Engineer: The target is the putative mRNA interferase YoeB from Bacteroidota: MTFYKIAFTDEARNDVILSKKSNKQVYKKLVALFLELEEHPRTGTGKPKQLKTGKYAGMYSRRITDGHRLVYSINDNTCIVLVLSARDHYGDK

The starting nanobody, numbered sequentially along its chain, is: QLQLVESGGGLVQAGGSMRLSCAASRNTDDLIMGWHRQAPGKQRELVAKIFGGSTNYADSVKGRFTISRDNTKNTVYLQMNSLKVEDTAVYYCAATDYLDELAYWGQGTQVTVSS

Predicted starting complex, target first:
């Protein structure tokens, strides 16, 4: 029943701007994901999951495209989703 | 640079259905398309928005209203079913860019639901 506002770190905002300029497929998927996050930040496309280890432990991820991940946190008290990263996930390479 | 023209509003009895259309003057594939409404004495509120295959709805209209898009006609629709008197408002089509927060608005179309 609650809509969330999407906020961005400076790094995440730059990730989105770059995708808008240079990778329309990634950008269009990001915008579609943001609409999902506003309504249901824990469910939807991109295999949402809570990260258990690493520098983003406790935060959430979704697949954008092959090799690209959206990483975000959810604050239910303020109804804010903070996007931390929207870039290549080089952890497997 | 982008013009939006709404149509399809009018008078309808409670429980009835109505479809609104929003014709855009150019391709809007890269924009979030949406419907807002403003009832007398109230603030304008989001009703529904669509981008690609993703949609969001206000809680008050979920299950009754459906937003859809025909990319070949640069047109967005709002199918309104099970209408209530509380749905009476001027309905506005909007097109926005997510990061830039630019908004283009139509002139609005009146929807009046009578009991």

Analyst: All structures and effects on binding here are computed, not measured.

Engineer: The first step is I50M+D97E. In CDR2, Ile50 grazes target Leu35, and in CDR3, Asp97 forms a salt bridge with target Lys20. Is binding diminished?

Analyst: No, it is predicted to be enhanced, and this becomes the running best. Met50 still only grazes Leu35 and Glu97 keeps the bridge, while binder Leu99 loses target Ile17. The longer acid may reach Lys20 more comfortably, but neither substitution is tested alone.

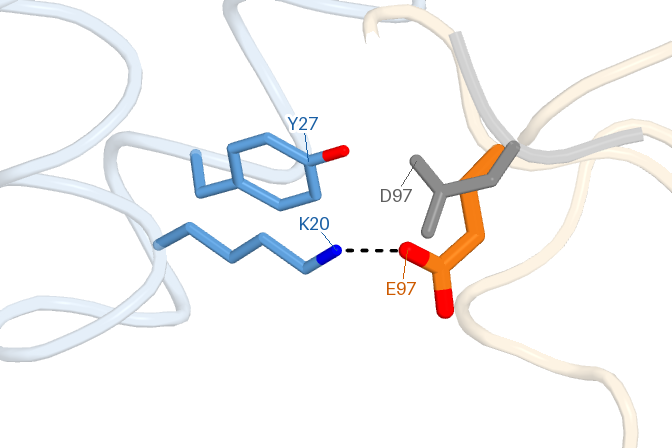
D97E beside target Lys20 and Tyr27, with the old side chain gray, the new one orange and target residues blue. These views use one predicted model apiece and draw its polar contacts as dashes; the text goes by what most predictions agree on, which may be fewer bonds.

Engineer: I only have budget for improvements. Does S54V+L99I qualify? Ser54 touches target Ala32 and Leu35, hydrogen bonding to the Ala32 backbone; Leu99 lies against target Phe8, Arg13 and Val16.

Analyst: It qualifies; predicted binding goes up, and both substitutions carry forward. Val54 gives up the hydrogen bond but adds target Glu36. Ile99 contacts target Phe8, Val16 and Ile17, and its backbone hydrogen bonds to Arg13. Together, these branched side chains may fit the largely nonpolar surface better.

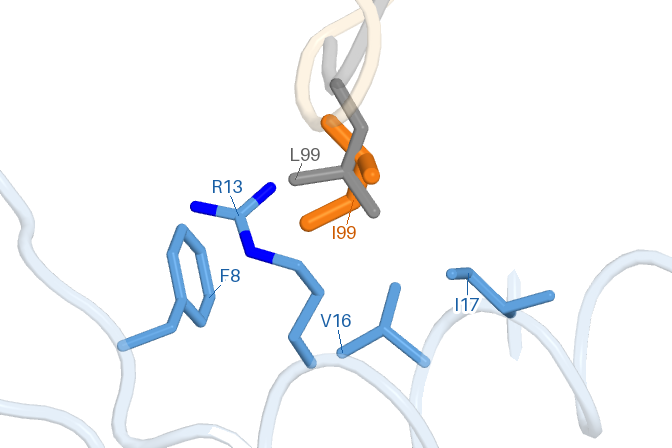
L99I among target Phe8, Arg13, Val16 and Ile17.

Engineer: In CDR2, Phe51 rests on target Lys28, Val31 and Ala32, while Tyr57 skims target Met1 and Glu39. Does F51Y+Y57W improve binding, or is it a liability?

Analyst: Neither; it is computed to be neutral, so the running best stands. Tyr51 keeps those contacts and adds target Leu35, and Trp57 stays peripheral. Either ring at 51 seems able to cover this helix.

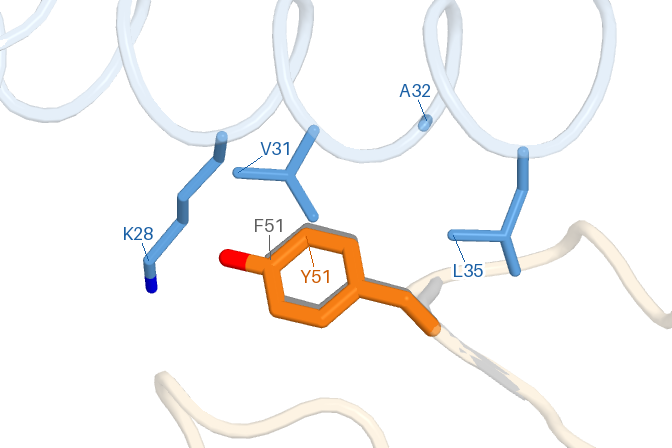
F51Y against target Lys28, Val31, Ala32 and Leu35.

Engineer: Ile32 in CDR1 contacts target Val31 and Leu35, and Asp100 in CDR3 hardly reaches target Lys20. Does I32V+D100T weaken or strengthen the grip?

Analyst: It strengthens the modelled grip and becomes the running best. Val32 keeps only Leu35, and Thr100 has no lasting contact, so the contacts don't explain the gain.

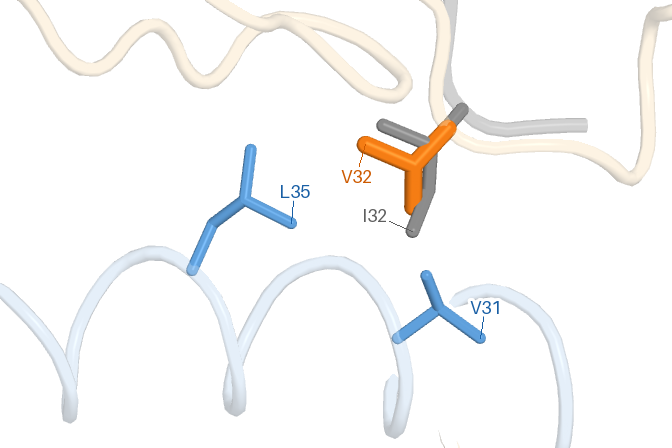
I32V beside target Val31 and Leu35.

Engineer: In CDR2, Lys49 pairs with target Glu38, while Asn56 touches target Phe3 and Leu35 and hydrogen bonds to the Leu35 backbone. Does K49Y+N56V hold on as well as before?

Analyst: No, it is predicted to hold far less well. Tyr49 touches Leu35 and replaces the salt bridge with a hydrogen bond, and Val56 keeps only Phe3. Binder Asp29 also loses target Lys28. The lost polar contacts may be responsible, through either substitution or both.

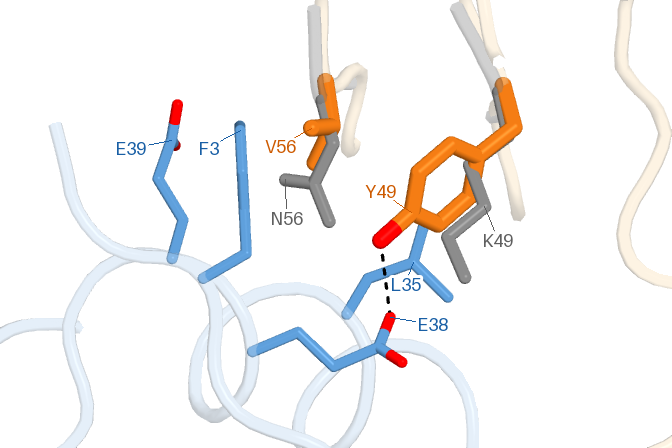
K49Y+N56V near target Phe3, Leu35, Glu38 and Glu39.

Engineer: Asp30 in CDR1 brushes target Lys20 and Tyr27; Ile99 sits among target Phe8, Arg13, Val16 and Ile17. Is binding diminished in D30L+I99R?

Analyst: Yes, predicted binding is greatly diminished. Leu30 meets target Lys24, Tyr27 and Lys28, but Arg99 loses Phe8 and Val16 and brings its positive charge close to Arg13. Repulsion and poorer nonpolar packing are the likely costs.

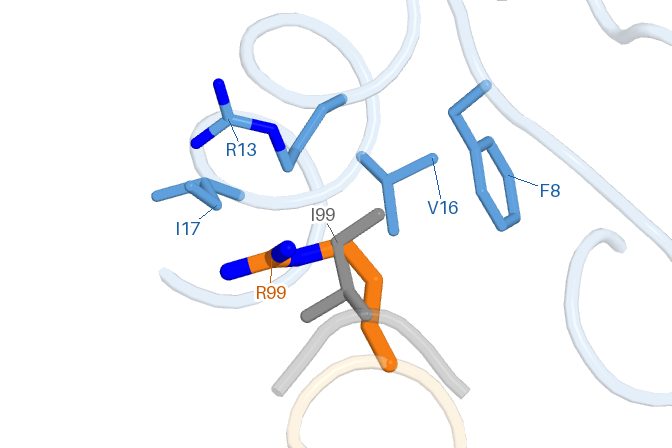
I99R among target Phe8, Arg13, Val16 and Ile17.

Engineer: D30I+V32E replaces that lightly engaged Asp30 and the valine resting on target Leu35. Does it qualify as an improvement?

Analyst: It doesn't; computed binding falls steeply. The variant can't be placed reliably on the target, so its contacts are unknown. A carboxylate beside nonpolar Leu35 could be costly, but that is conjecture.

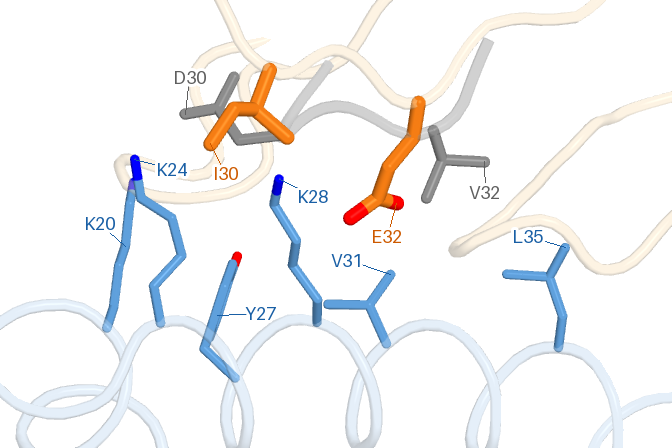
D30I+V32E laid onto the earlier design's pose, near target Lys20, Tyr27, Val31 and Leu35.

Engineer: D30L+Y57E changes Asp30 again, along with Tyr57, which now skims target Phe3 and Glu39. Is it an improvement or a liability?

Analyst: Neither; it is neutral in the predictions and isn't kept. Leu30 again meets target Lys24, Tyr27 and Lys28, and Glu57 only brushes Phe3. Since Leu30 is tolerated here, Arg99 probably caused the drop in D30L+I99R.

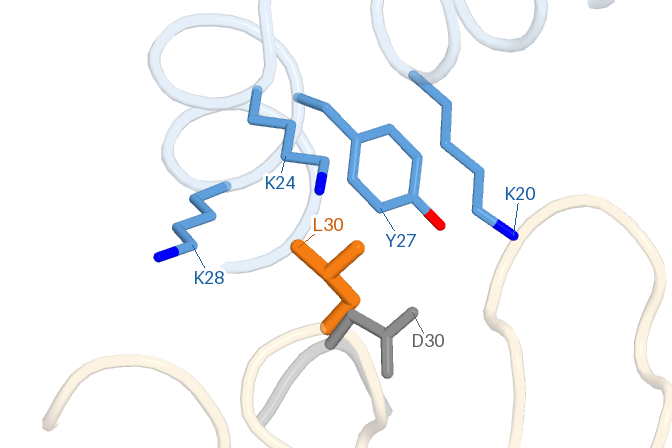
D30L beside target Lys20, Lys24, Tyr27 and Lys28.

Engineer: Asn56 holds target Phe3 and Leu35, while Glu97 bridges to target Lys20 and hydrogen bonds to target Tyr27. Does N56Q+E97D weaken or strengthen the grip?

Analyst: It weakens the predicted grip. Gln56 keeps the Leu35 backbone bond and adds one to target Glu38, but stops packing against Leu35. Asp97 keeps Lys20 and loses Tyr27, and binder Val54 loses target Ala32. Both substitutions preserve the chemistry, so length probably matters at one or both sites.

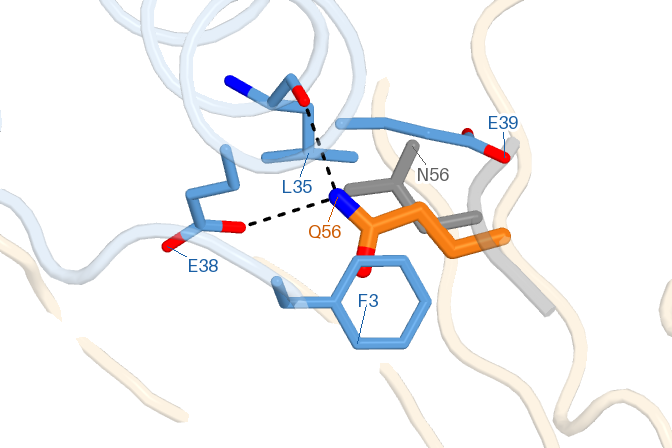
N56Q near target Phe3, Leu35, Glu38 and Glu39.

Engineer: Asp29 in CDR1 pairs with target Lys28. Tyr98 in CDR3 contacts target Phe8, Val31, Phe34 and Leu35 and hydrogen bonds to Glu38. Does D29N+Y98H still hold on as well?

Analyst: Yes, just as well by prediction, leaving the running best unchanged. Asn29 loses the bridge. His98 touches target Ile6, Phe8 and Phe34 and retains the Glu38 bond, which suggests a smaller polar ring can serve here.

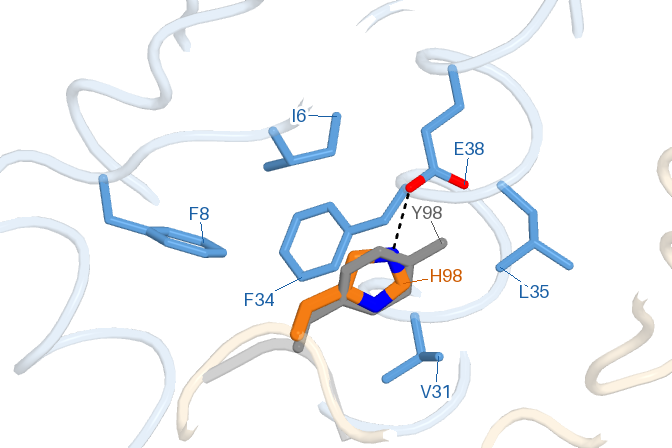
Y98H among target Ile6, Phe8, Val31, Phe34, Leu35 and Glu38.

Engineer: D29N+A58I alters the same partner of target Lys28, plus Ala58 in CDR2, which scarcely meets target Phe3. Does it earn a place in my budget?

Analyst: It doesn't; expected binding is flat. Asn29 makes no stable contact and Ile58 remains marginal. The Lys28 bridge looks dispensable, perhaps because water competes for both charges.

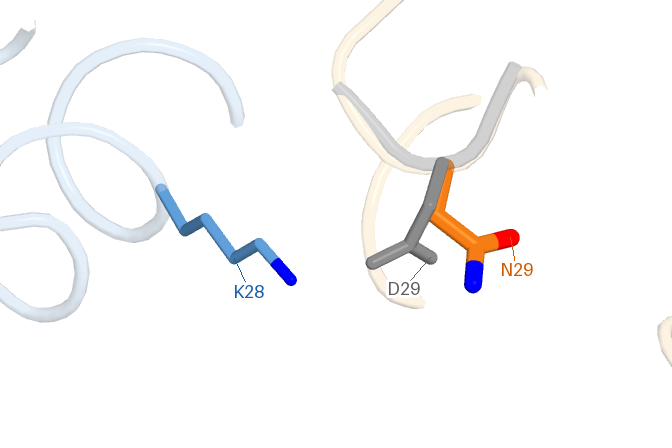
D29N beside target Lys28.

Engineer: Phe51 covers target Lys28, Val31, Ala32 and Leu35, and Tyr98 reaches from target Phe8 to Glu38. Does F51V+Y98L help, or is it a liability?

Analyst: It's a large predicted liability. Val51 loses Lys28, and Leu98 retains only target Phe8 and Phe34, with no Glu38 hydrogen bond. Smaller aliphatic side chains probably cover too little of the helix, though their separate effects are unknown.

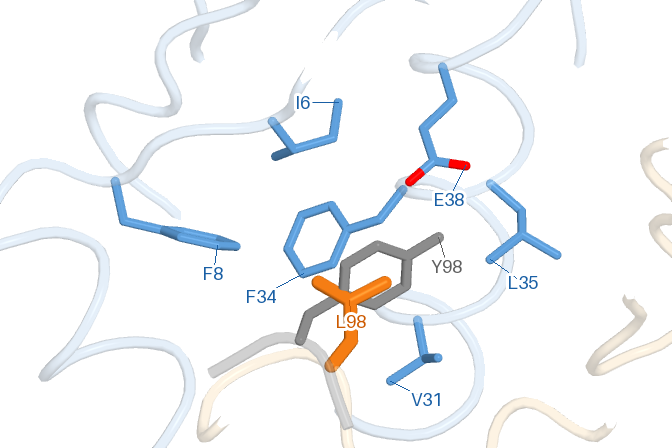
Y98L among target Ile6, Phe8, Val31, Phe34, Leu35 and Glu38.

Engineer: F51V+V54Y changes that Phe51 together with Val54, which lies on target Ala32, Leu35 and Glu36. Is the grip weaker or stronger?

Analyst: Much weaker, as modelled. Val51 touches only target Val31 and Leu35, Tyr54 keeps only Ala32, and binder Asn56 loses target Phe3. A ring at 54 apparently can't replace one at 51, and may unsettle the loop.

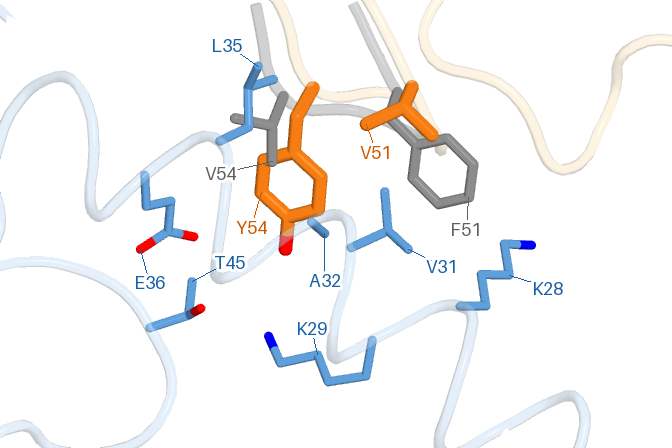
F51V+V54Y near target Lys28, Val31, Ala32, Leu35 and Glu36.

Engineer: Tyr57 skirts target Phe3 and Glu39, and Ile99 nestles against target Phe8, Arg13, Val16 and Ile17. Does Y57R+I99M hold on as well as the running best?

Analyst: Yes, it is predicted to hold equally well, but doesn't replace it. Arg57 merely grazes Phe3. Met99 loses Ile17 but keeps the rest, including its backbone bond to Arg13, so another nonpolar side chain seems adequate.

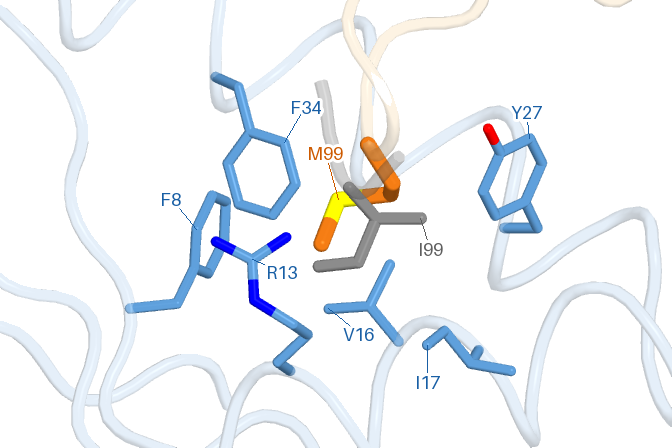
I99M among target Phe8, Arg13, Val16, Ile17, Tyr27 and Phe34.

Engineer: K49H+Y57F replaces the lysine bridging to target Glu38 and the same peripheral tyrosine. Is binding diminished?

Analyst: No, computed binding is undiminished, though no better. His49 touches target Leu35 and hydrogen bonds to Glu38, while Phe57 stays at the edge. A salt bridge at 49 therefore appears optional.

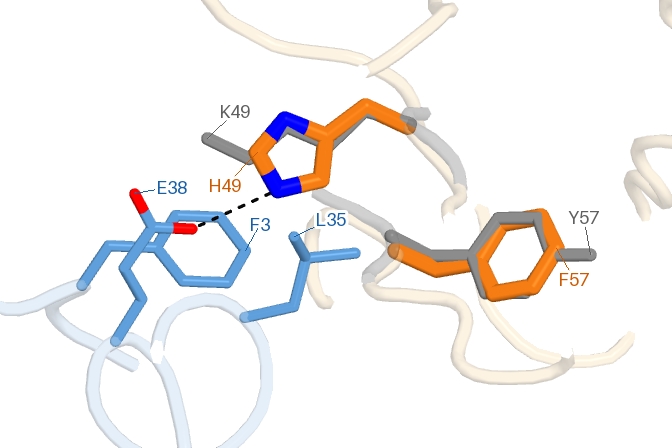
K49H+Y57F near target Phe3, Leu35 and Glu38.

Engineer: Asp29 pairs with target Lys28, and Ile99 occupies the patch around target Phe8 and Val16. Does D29W+I99W qualify for my budget?

Analyst: It doesn't; predicted binding stays level. Trp29 lies on target Lys24, Tyr27 and Lys28, and Trp99 trades target Ile17 for Tyr27, Val31 and Phe34. Binder Asp30 gains a bridge to target Lys20, while binder Tyr98 loses Val31. There seems to be room for bulk, with gains and losses perhaps cancelling.

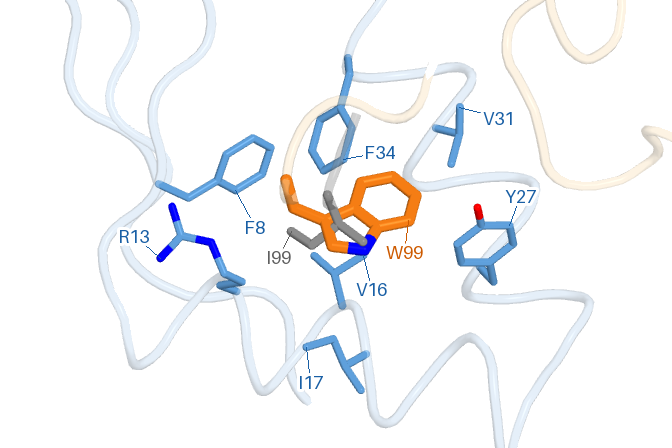
I99W among target Phe8, Arg13, Val16, Ile17, Tyr27, Val31 and Phe34.

Engineer: Asp30 lightly meets target Lys20 and Tyr27, and Lys49 pairs with target Glu38. Does D30P+K49Y improve binding, or is it a liability?

Analyst: It's a severe liability in the predictions. Pro30 touches Tyr27. Tyr49 contacts target Leu35 and Glu38 just as the tolerated histidine does, so contacts alone don't explain this. Both Tyr49 variants fare badly, hinting that it is too bulky, but proline could also distort CDR1.

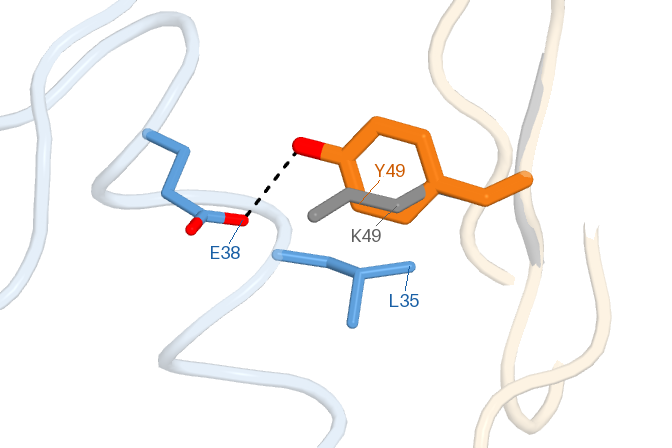
K49Y beside target Leu35 and Glu38.

Engineer: Phe51 spans the target helix from Lys28 to Leu35, and Asn56 bonds to the Leu35 backbone. Does F51T+N56Y weaken or strengthen the grip?

Analyst: It greatly weakens the computed grip. Thr51 loses Lys28, and Tyr56 touches target Phe3 and Glu39 without the backbone bond. Binder Val32 and Tyr98 stop packing against Leu35, although Tyr98 gains a bond to its backbone. The pair seems to disturb the fit around that leucine.

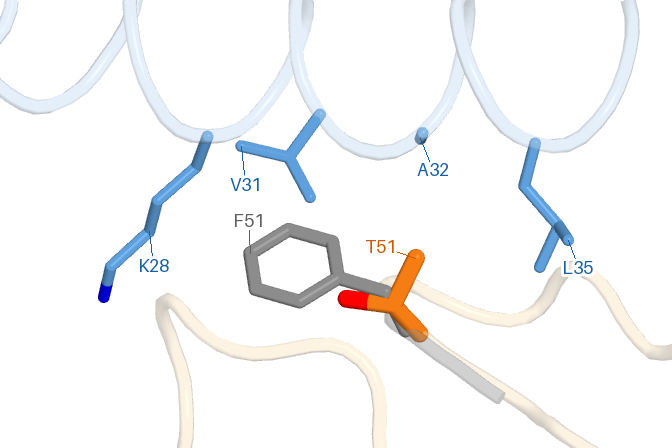
F51T against target Lys28, Val31, Ala32 and Leu35.

Engineer: Asp29 bridges to target Lys28, and Asn56 engages target Phe3 and Leu35. Does D29Q+N56F still hold on as well?

Analyst: No, it is expected to hold less well. Gln29 has no steady partner, and Phe56 touches target Phe3, Glu38 and Glu39 but loses Leu35. Other variants tolerate losing the Lys28 bridge, so Phe56 is the likelier cause.

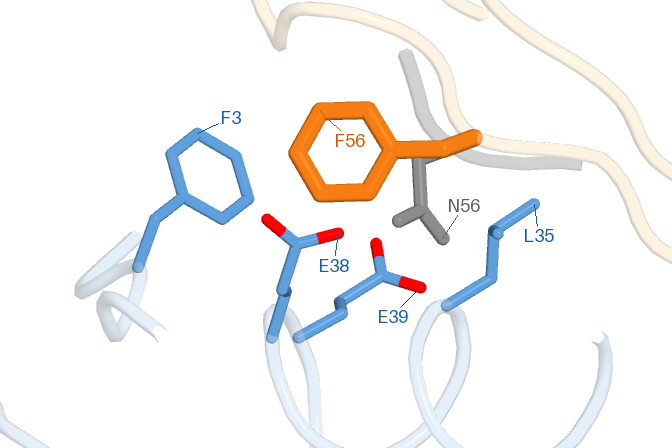
N56F near target Phe3, Leu35, Glu38 and Glu39.

Engineer: Which design is best overall?

Analyst: The one carrying I32V+I50M+S54V+D97E+L99I+D100T. It is predicted to bind far better than the start, with a confidently modelled interface. Its sequence is: QLQLVESGGGLVQAGGSMRLSCAASRNTDDLVMGWHRQAPGKQRELVAKMFGGVTNYADSVKGRFTISRDNTKNTVYLQMNSLKVEDTAVYYCAATEYITELAYWGQGTQVTVSS

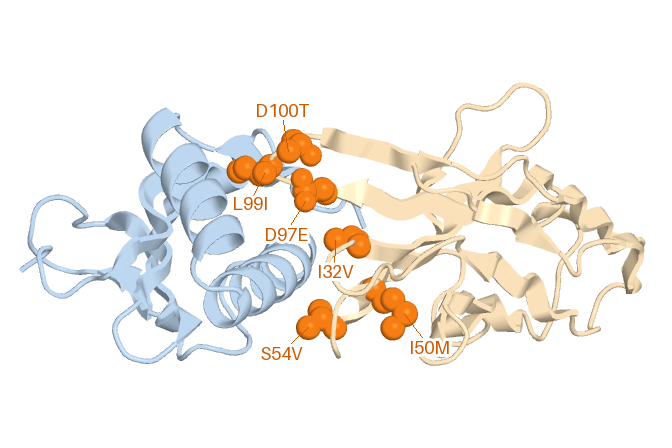
The final complex, with the target pale blue, the binder pale orange and side chains that differ from the start as orange spheres.

Engineer: What does this target want from a binder?

Analyst: The predictions favor nonpolar cover of the target helix around Val31, Ala32 and Leu35, using an aromatic ring at binder position 51 and valines at 32 and 54. In CDR3, they favor a ring at 98 that can hydrogen bond to target Glu38, either tyrosine or histidine. Position 99 suits a hydrophobic residue against target Phe8 and Val16, with isoleucine, methionine and tryptophan all serving.

Around that core, they favor Glu97 reaching target Lys20 and Tyr27, lysine or histidine at 49 facing target Glu38, and Asn56 both packing against target Leu35 and bonding to its backbone. Met50 and Thr100 arrive in improving pairs but have no clear interface role, and binder positions 29, 57 and 58 look permissive.

They disfavor arginine at 99, small residues at 51, tyrosine at 49 and every tested replacement of Asn56. Glu32, Tyr54, Leu98, Ile30 and Pro30 in the binder each appear only in a much poorer variant. Because the substitutions come in pairs, all these individual preferences remain inferences.